# A nanobody against a STAS/SEC14 domain-containing protein

The target is a STAS/SEC14 domain-containing protein from Lachnospiraceae.

Target sequence: MIDLYGIVSIPFLKKSAFTGSFRKMRYRLEKVVVEGEERLKATFWWRDVCWEKVLNDEKHSADFSFDKEGLEKAVAWLNQDYEKENKPEE

Starting nanobody, numbered sequentially along the chain: QVQLVESGGGLVQPGGSLRLSCAASGFTFSDYNMNWYRQVPGQGLEWVTSIGYSGRTAYADSVKGRFTVSRDNPKSTVSLQMNSLKPEDTGVYYCMAWSDYDYDEGHWGQGTQVTVSS

In silico complex, binder last:
């Protein structure tokens, strides 16, 4: 499962997006601003292509609070969706 | 007071190597997660590598197999060994520290210049 504790942080996400992979899942974490409020947007996709080439209708996204708790929930969300779609090791 | 000081940058030819160091003081280093970022003039900040307080590492795809991050908790340092350097690795390299108890702003160094040019 994906574990980004110690690697990705809110101070980093204030300055840059993070893109990673876990087996066949590719994902991105980024700060977005919605109506003046900072949010954490998590996106994943299944094709082995970079963010710039993945099509919008291939992206699966959710947003979370832009803080430590929201980052933890975003990682849990990525893992839950991976497990729901792709649990090949059972 | 918290301080992070990067060193080891310089001018190197393509294919060469450099070893960057980040010396930390003013906090309990072994509790902190350490990151390296770089900035190319006219472009945004790019994540390069991280090493967590437990020693777990991660690397950007662009540097995997060429860069190695390590930490020495007794010496309060994190190091970045950069091999097979390319012109696109040129930039100012920053170290950053954060923890569960100090996560709002993080602590940033002032950076060290790496230039890869023939």

All structures and binding effects here are computed, not measured, and only experiments could confirm them.

## Around the target's Y5, G6 and K68

What does N33R+G52T do to the starting design? Binder N33 in CDR1 rests on G6 in a target loop, and G52 in CDR2 only grazes the same glycine. The pair is predicted to be neutral, so the starting design remains the current lead. R33 still meets G6, T52 finds no lasting partner, and the binder shifts, losing the salt bridge from its R56 to target D3. The larger side chains appear to gain no extra grip.

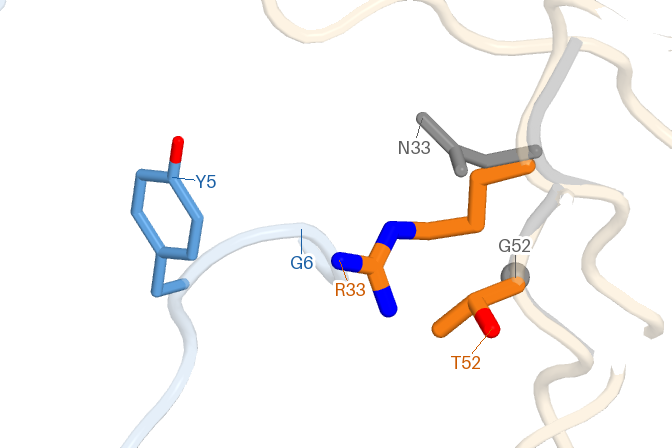
N33R+G52T near target Y5 and G6, with the old binder overlaid on the new arrangement, old side chains in gray, new ones in orange and target residues in blue. Each close-up shows one of several predicted models, with close polar atoms joined by dashes; a bond that most other predictions lack is treated as absent in the text.

How does CDR3 respond to D100L+G106R? Binder D100 hydrogen-bonds to target Y5 and forms a salt bridge with target K68, while G106 brushes target P11. This variant is far less likely to bind, by the model, and has no reliable placement on the target. Leucine cannot make aspartate's polar bonds, and arginine adds bulk and positive charge near a lysine-rich surface; either could be responsible.

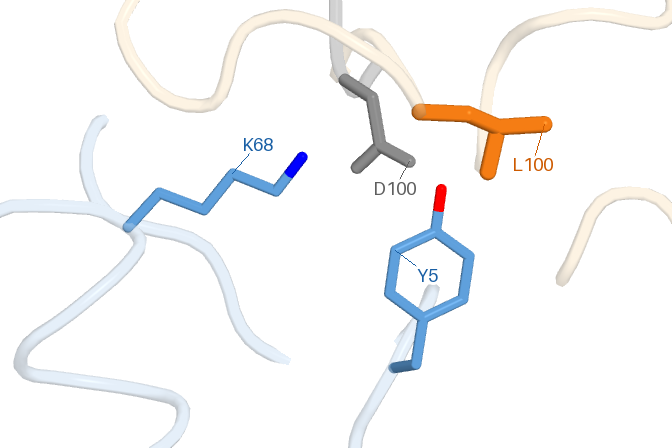
D100L beside target Y5 and K68, with the variant overlaid on the earlier design's position.

What about R56V+Y103W? In CDR2, binder R56 lies against target D3, making a salt bridge and a hydrogen bond to its backbone; in CDR3, Y103 leans on target K68. The variant is predicted to bind far better and becomes the current lead. V56 has no persistent contact, but W103 spreads across target I10, D67 and K68. Binder D100 gains a backbone hydrogen bond with K68, and binder D104 and E105 form salt bridges with target K14. The broader ring may help seat CDR3, although the two changes are not tested separately.

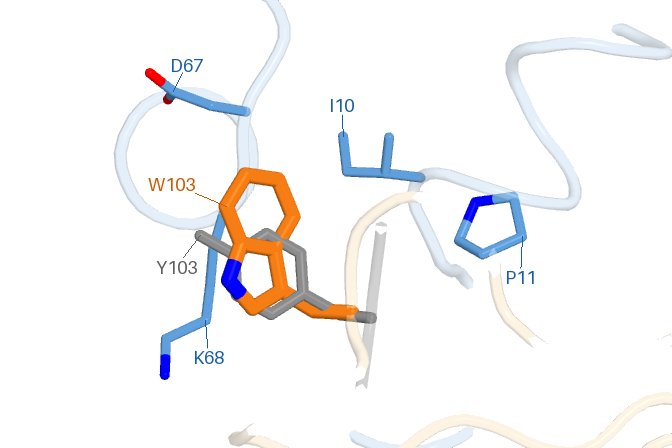
Y103W with target I10, P11, D67 and K68.

## CDR3 and CDR1

Can CDR3 take W98Y+D104G? Binder W98 covers target Y5, G6 and S9, and D104 holds target K14 through a salt bridge and a backbone hydrogen bond. Together the changes are predicted to be strongly deleterious, and no dependable complex emerges. A smaller ring may cover the target loop less well, while glycine removes a charge and may loosen CDR3.

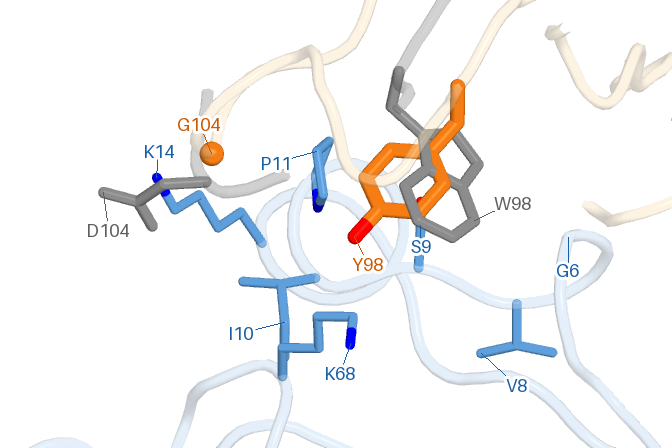
W98Y+D104G among target G6, S9, K14 and their neighbors.

What follows from N33D alone? Binder N33 sits on target G6, and aspartate has nearly the same shape but carries a charge. The variant scores below the current lead. D33 only skims target Y5 and G6; binder N35 loses its hydrogen bond to the G6 backbone, Y53 leaves Y5, and W98 leaves G6. A negative charge is probably ill-suited to these uncharged target residues, and aspartate also lacks asparagine's hydrogen-bond donor.

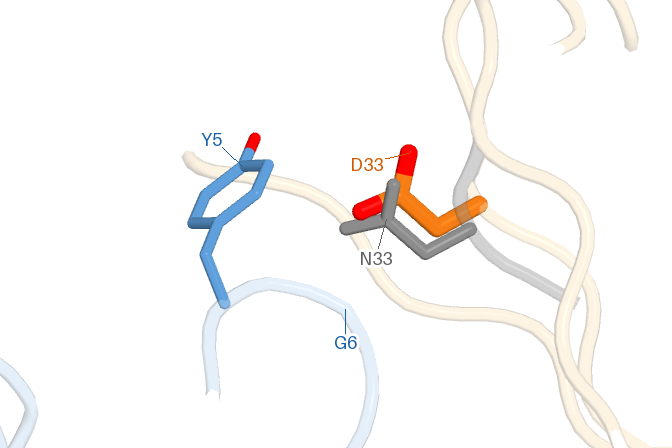
N33D next to target Y5 and G6.

Is there a place for the nonpolar side chains of N35I+D104I? Binder N35 in CDR1 hydrogen-bonds to the backbone of target G6, and D104 pairs with target K14. The variant is predicted to destabilize the complex greatly. I35 hardly reaches G6, and I104 keeps the backbone hydrogen bond to K14 but has no salt bridge. Each isoleucine removes a polar side-chain interaction, which plausibly explains the drop without showing which matters more.

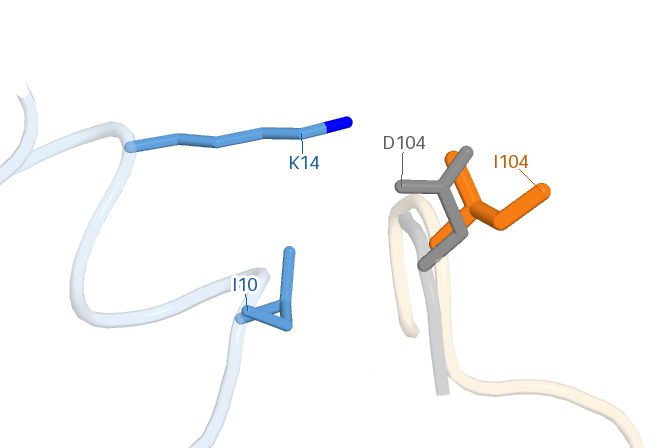
D104I with target I10 and K14.

How does D100Y fare? In the current lead, binder D100 touches and hydrogen-bonds to target Y5, and makes a backbone hydrogen bond with target K68. Tyrosine is predicted to bind far worse, with no trustworthy arrangement of the complex. This single change suggests that a small, acidic side chain suits the space by Y5 and K68, which also fits the earlier result with leucine.

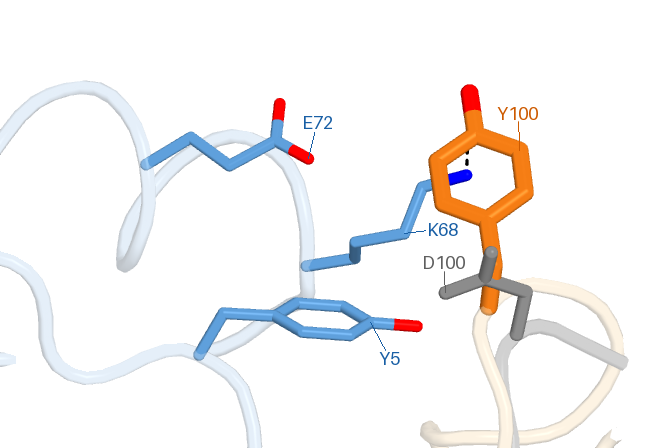
D100Y near target Y5, K68 and E72.

## The target's Y5–I7 loop and its surroundings

What happens with A58H in CDR2? The methyl group of binder A58 lies against target I7. Histidine is predicted to be beneficial, and this variant becomes the current lead. H58 still contacts I7, while binder W98 loses touch with target G6. A ring might cover the isoleucine more fully, but the contacts alone do not explain the gain.

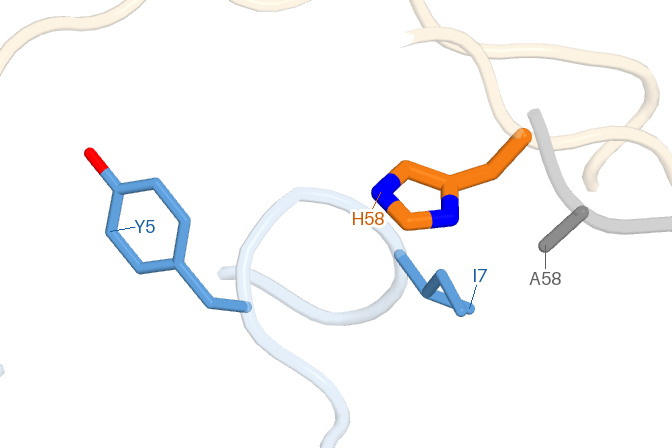
A58H beside target Y5 and I7.

What do the CDR3 changes W98L+W103Y bring? Binder W98 now rests on target Y5 and S9, and W103 on target I10, D67 and K68. The variant scores far below the current lead, and the model cannot place it with confidence. Both replacements are smaller than tryptophan, so lost packing surface is a likely cause, though the share of each is unknown.

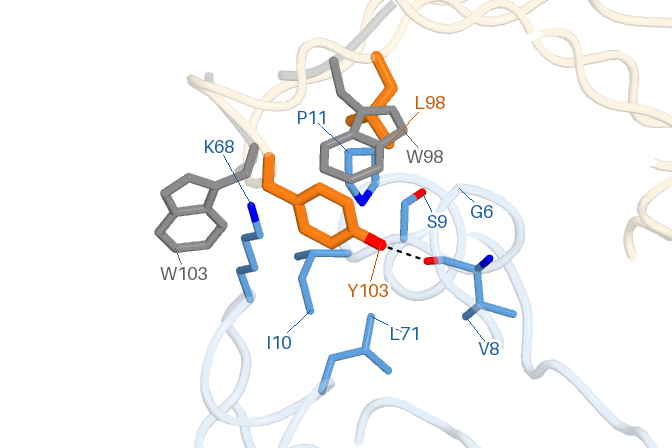
W98L+W103Y among target S9, I10, K68 and nearby residues.

How about S50H+E105F? Binder S50 in CDR2 hydrogen-bonds to the backbone of target G6, and E105 in CDR3 forms a salt bridge with target K14. By the model, this variant is much less likely to bind, and its position on the target is uncertain. Histidine may be too large for a site so near the target backbone, while phenylalanine gives up a charge pair. The result cannot separate these explanations.

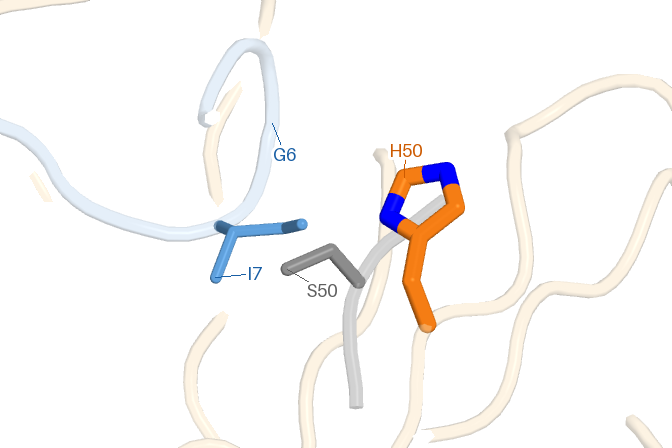
S50H next to target G6 and I7.

Where does N33H+G52I take the design? At this stage binder N33 touches and hydrogen-bonds to target Y5, while G52 has no consistent contact. The pair is predicted to stabilize the complex and is carried into the current lead. H33 keeps the hydrogen bond, and both H33 and I52 lie against target Y5 and G6. Binder S50 gains contact with target I7, and W98 trades Y5 for G6. Because G6 has no side chain, it may leave room that histidine and isoleucine fill better than arginine and threonine did, though neither change can be credited alone.

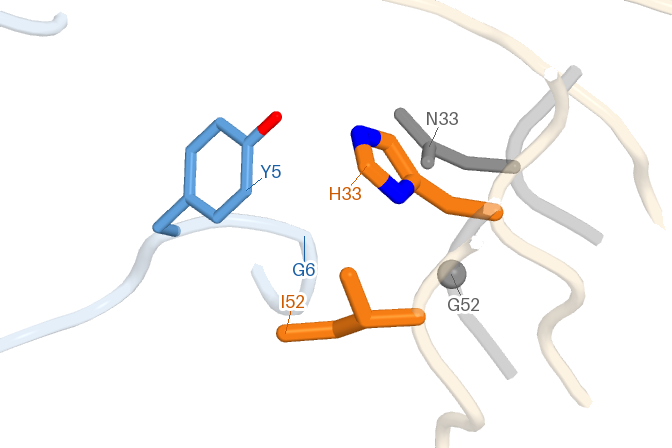
N33H+G52I with target Y5 and G6.

What is the effect of H58K+D104E? Binder H58 contacts target I7, and D104 has its salt bridge and backbone hydrogen bond with target K14. The variant is predicted to bind worse. K58 stays on I7, adding a salt bridge to target D3 and a hydrogen bond to the backbone of target Y5. However, E104 retains only the backbone bond, and binder H33, S50 and Y53 lose their packing against target G6, I7 and Y5, respectively. The new polar bonds apparently do not repay these losses, and keeping a negative charge at 104 does not guarantee its salt bridge.

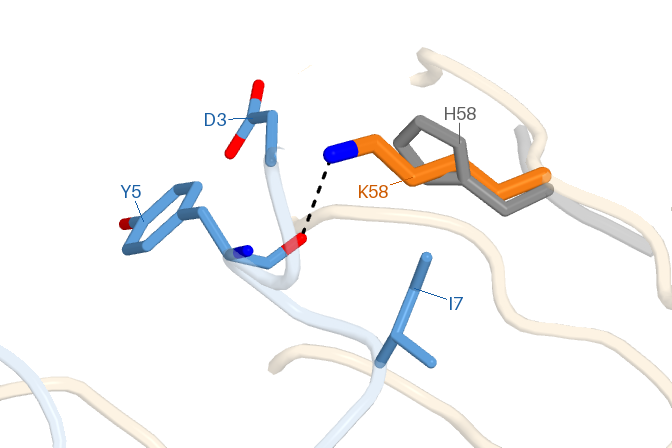
H58K with target D3, Y5 and I7.

## CDR2, CDR3 and the target's lysines

What comes of I52F+W103R? Binder I52 sits on target Y5 and G6, and W103 spans target I10, D67 and K68. The changes are predicted to destabilize the complex severely. F52 finds no stable contact, and R103 lies on target Y5 with its positive charge close to that of K68. Binder H33 loses its hold on Y5 and G6, although framework L45 gains contact with target S16. Charge repulsion, a poorly fitting phenylalanine or both may be at work.

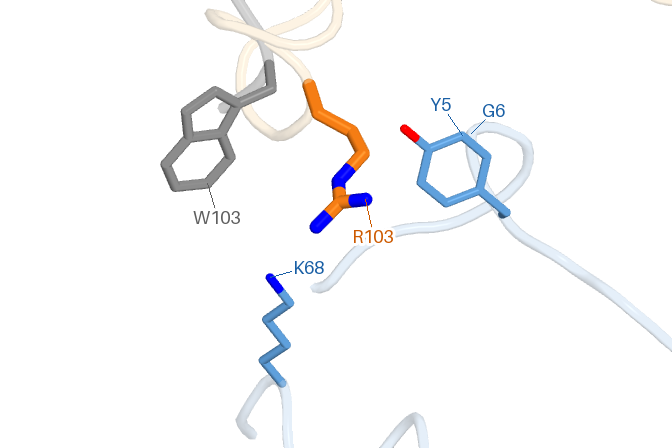
W103R near target Y5, G6 and K68, with the old binder overlaid on the new arrangement.

How does the model treat Y53M+G106R? Binder Y53 in CDR2 rests against target Y5, and G106 just grazes target P11. The pair is predicted to be highly deleterious, and no convincing complex forms. Methionine removes an aromatic partner for Y5, and arginine may crowd the target helix at P11. Both variants containing G106R fare badly, but each also carries another change.

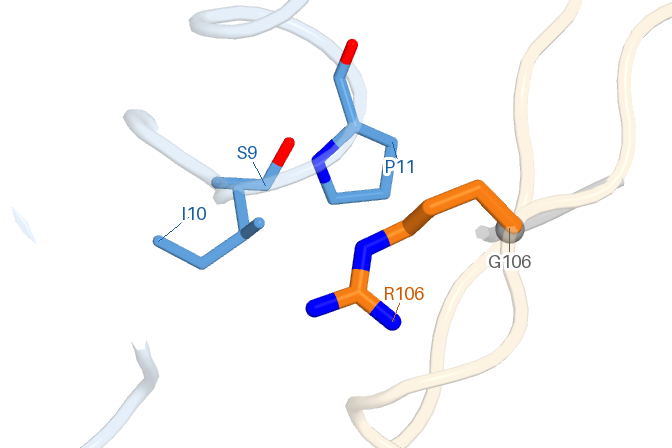
G106R near target S9, I10 and P11, with the variant overlaid on the earlier design's position.

And the opposite charge at 106, in H58R+G106D? Binder H58 lies on target I7, and G106 has only its faint contact with target P11. This variant scores far below the current lead. R58 keeps I7 and forms a salt bridge with target D3, while D106 presses on P11 and pairs with target K15. Binder Y37 and W98 gain hydrogen bonds to the target backbone at I7 and G6. Yet binder H33 loses its hydrogen bond to target Y5, and framework L45 loses both its packing on K15 and its backbone bond with target S16. The new side chains may displace more useful contacts than they supply.

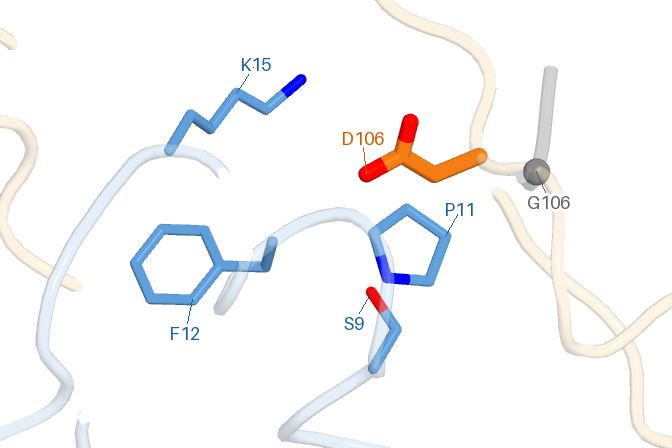
G106D with target S9, P11, F12 and K15.

What does E105Q do by itself? Binder E105 forms a salt bridge with target K14, and glutamine is a similarly sized, uncharged residue. The change is predicted to be about neutral, and the current lead stays. Q105 makes only glancing contact with target P11 and K14. This salt bridge seems dispensable, perhaps because binder D104 also pairs with K14.

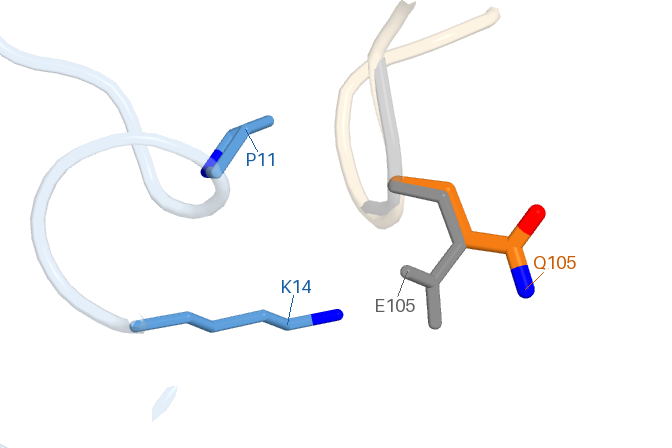
E105Q beside target P11 and K14.

## What the target wants from a binder

The best design overall carries N33H+G52I+R56V+A58H+Y103W. It is predicted to bind far better than the starting design, with a confidently modelled interface.

Its sequence: QVQLVESGGGLVQPGGSLRLSCAASGFTFSDYHMNWYRQVPGQGLEWVTSIIYSGVTHYADSVKGRFTVSRDNPKSTVSLQMNSLKPEDTGVYYCMAWSDYDWDEGHWGQGTQVTVSS

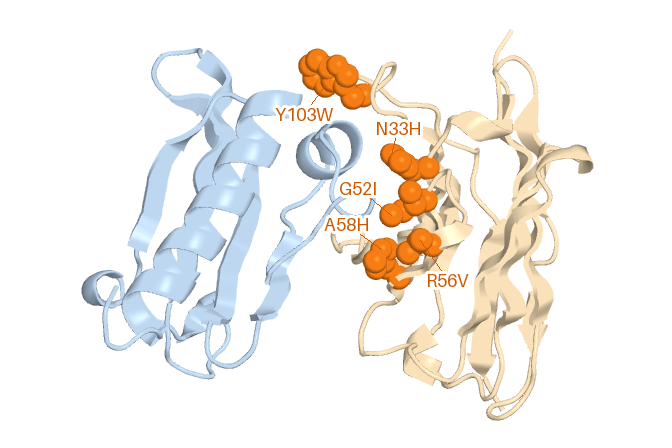
The whole final complex, with the target in pale blue, the binder in pale orange and side chains that differ from the start as orange spheres.

Along the target's Y5–S9 loop, the predictions favor close packing by largely uncharged binder residues: H33, I52 and Y53 around Y5, a small S50 bonded to the G6 backbone, H58 on I7, and W98 over G6 and S9. In CDR3 they favor a small acid at 100, a broad tryptophan at 103 across target I10, D67 and K68, aspartate at 104 for target K14, and glycine at 106. Position 105 accepts glutamate or glutamine. Binder Y37, L45, W47, M96 and W108, never varied here, provide mostly nonpolar cover for target I7, P11, F12, K15 and F18.

The clearest things to avoid are aspartate at binder position 33 and tyrosine at 100, each predicted to be deleterious alone. Paired changes also argue, less directly, against shrinking W98 or W103, replacing N35 or D104, enlarging S50 or G106, and placing a positive charge beside target K68. A salt bridge to target D3 appears unnecessary, and the predictions favor preserving the fit around Y5–I7 and the framework contacts over adding charge pairs.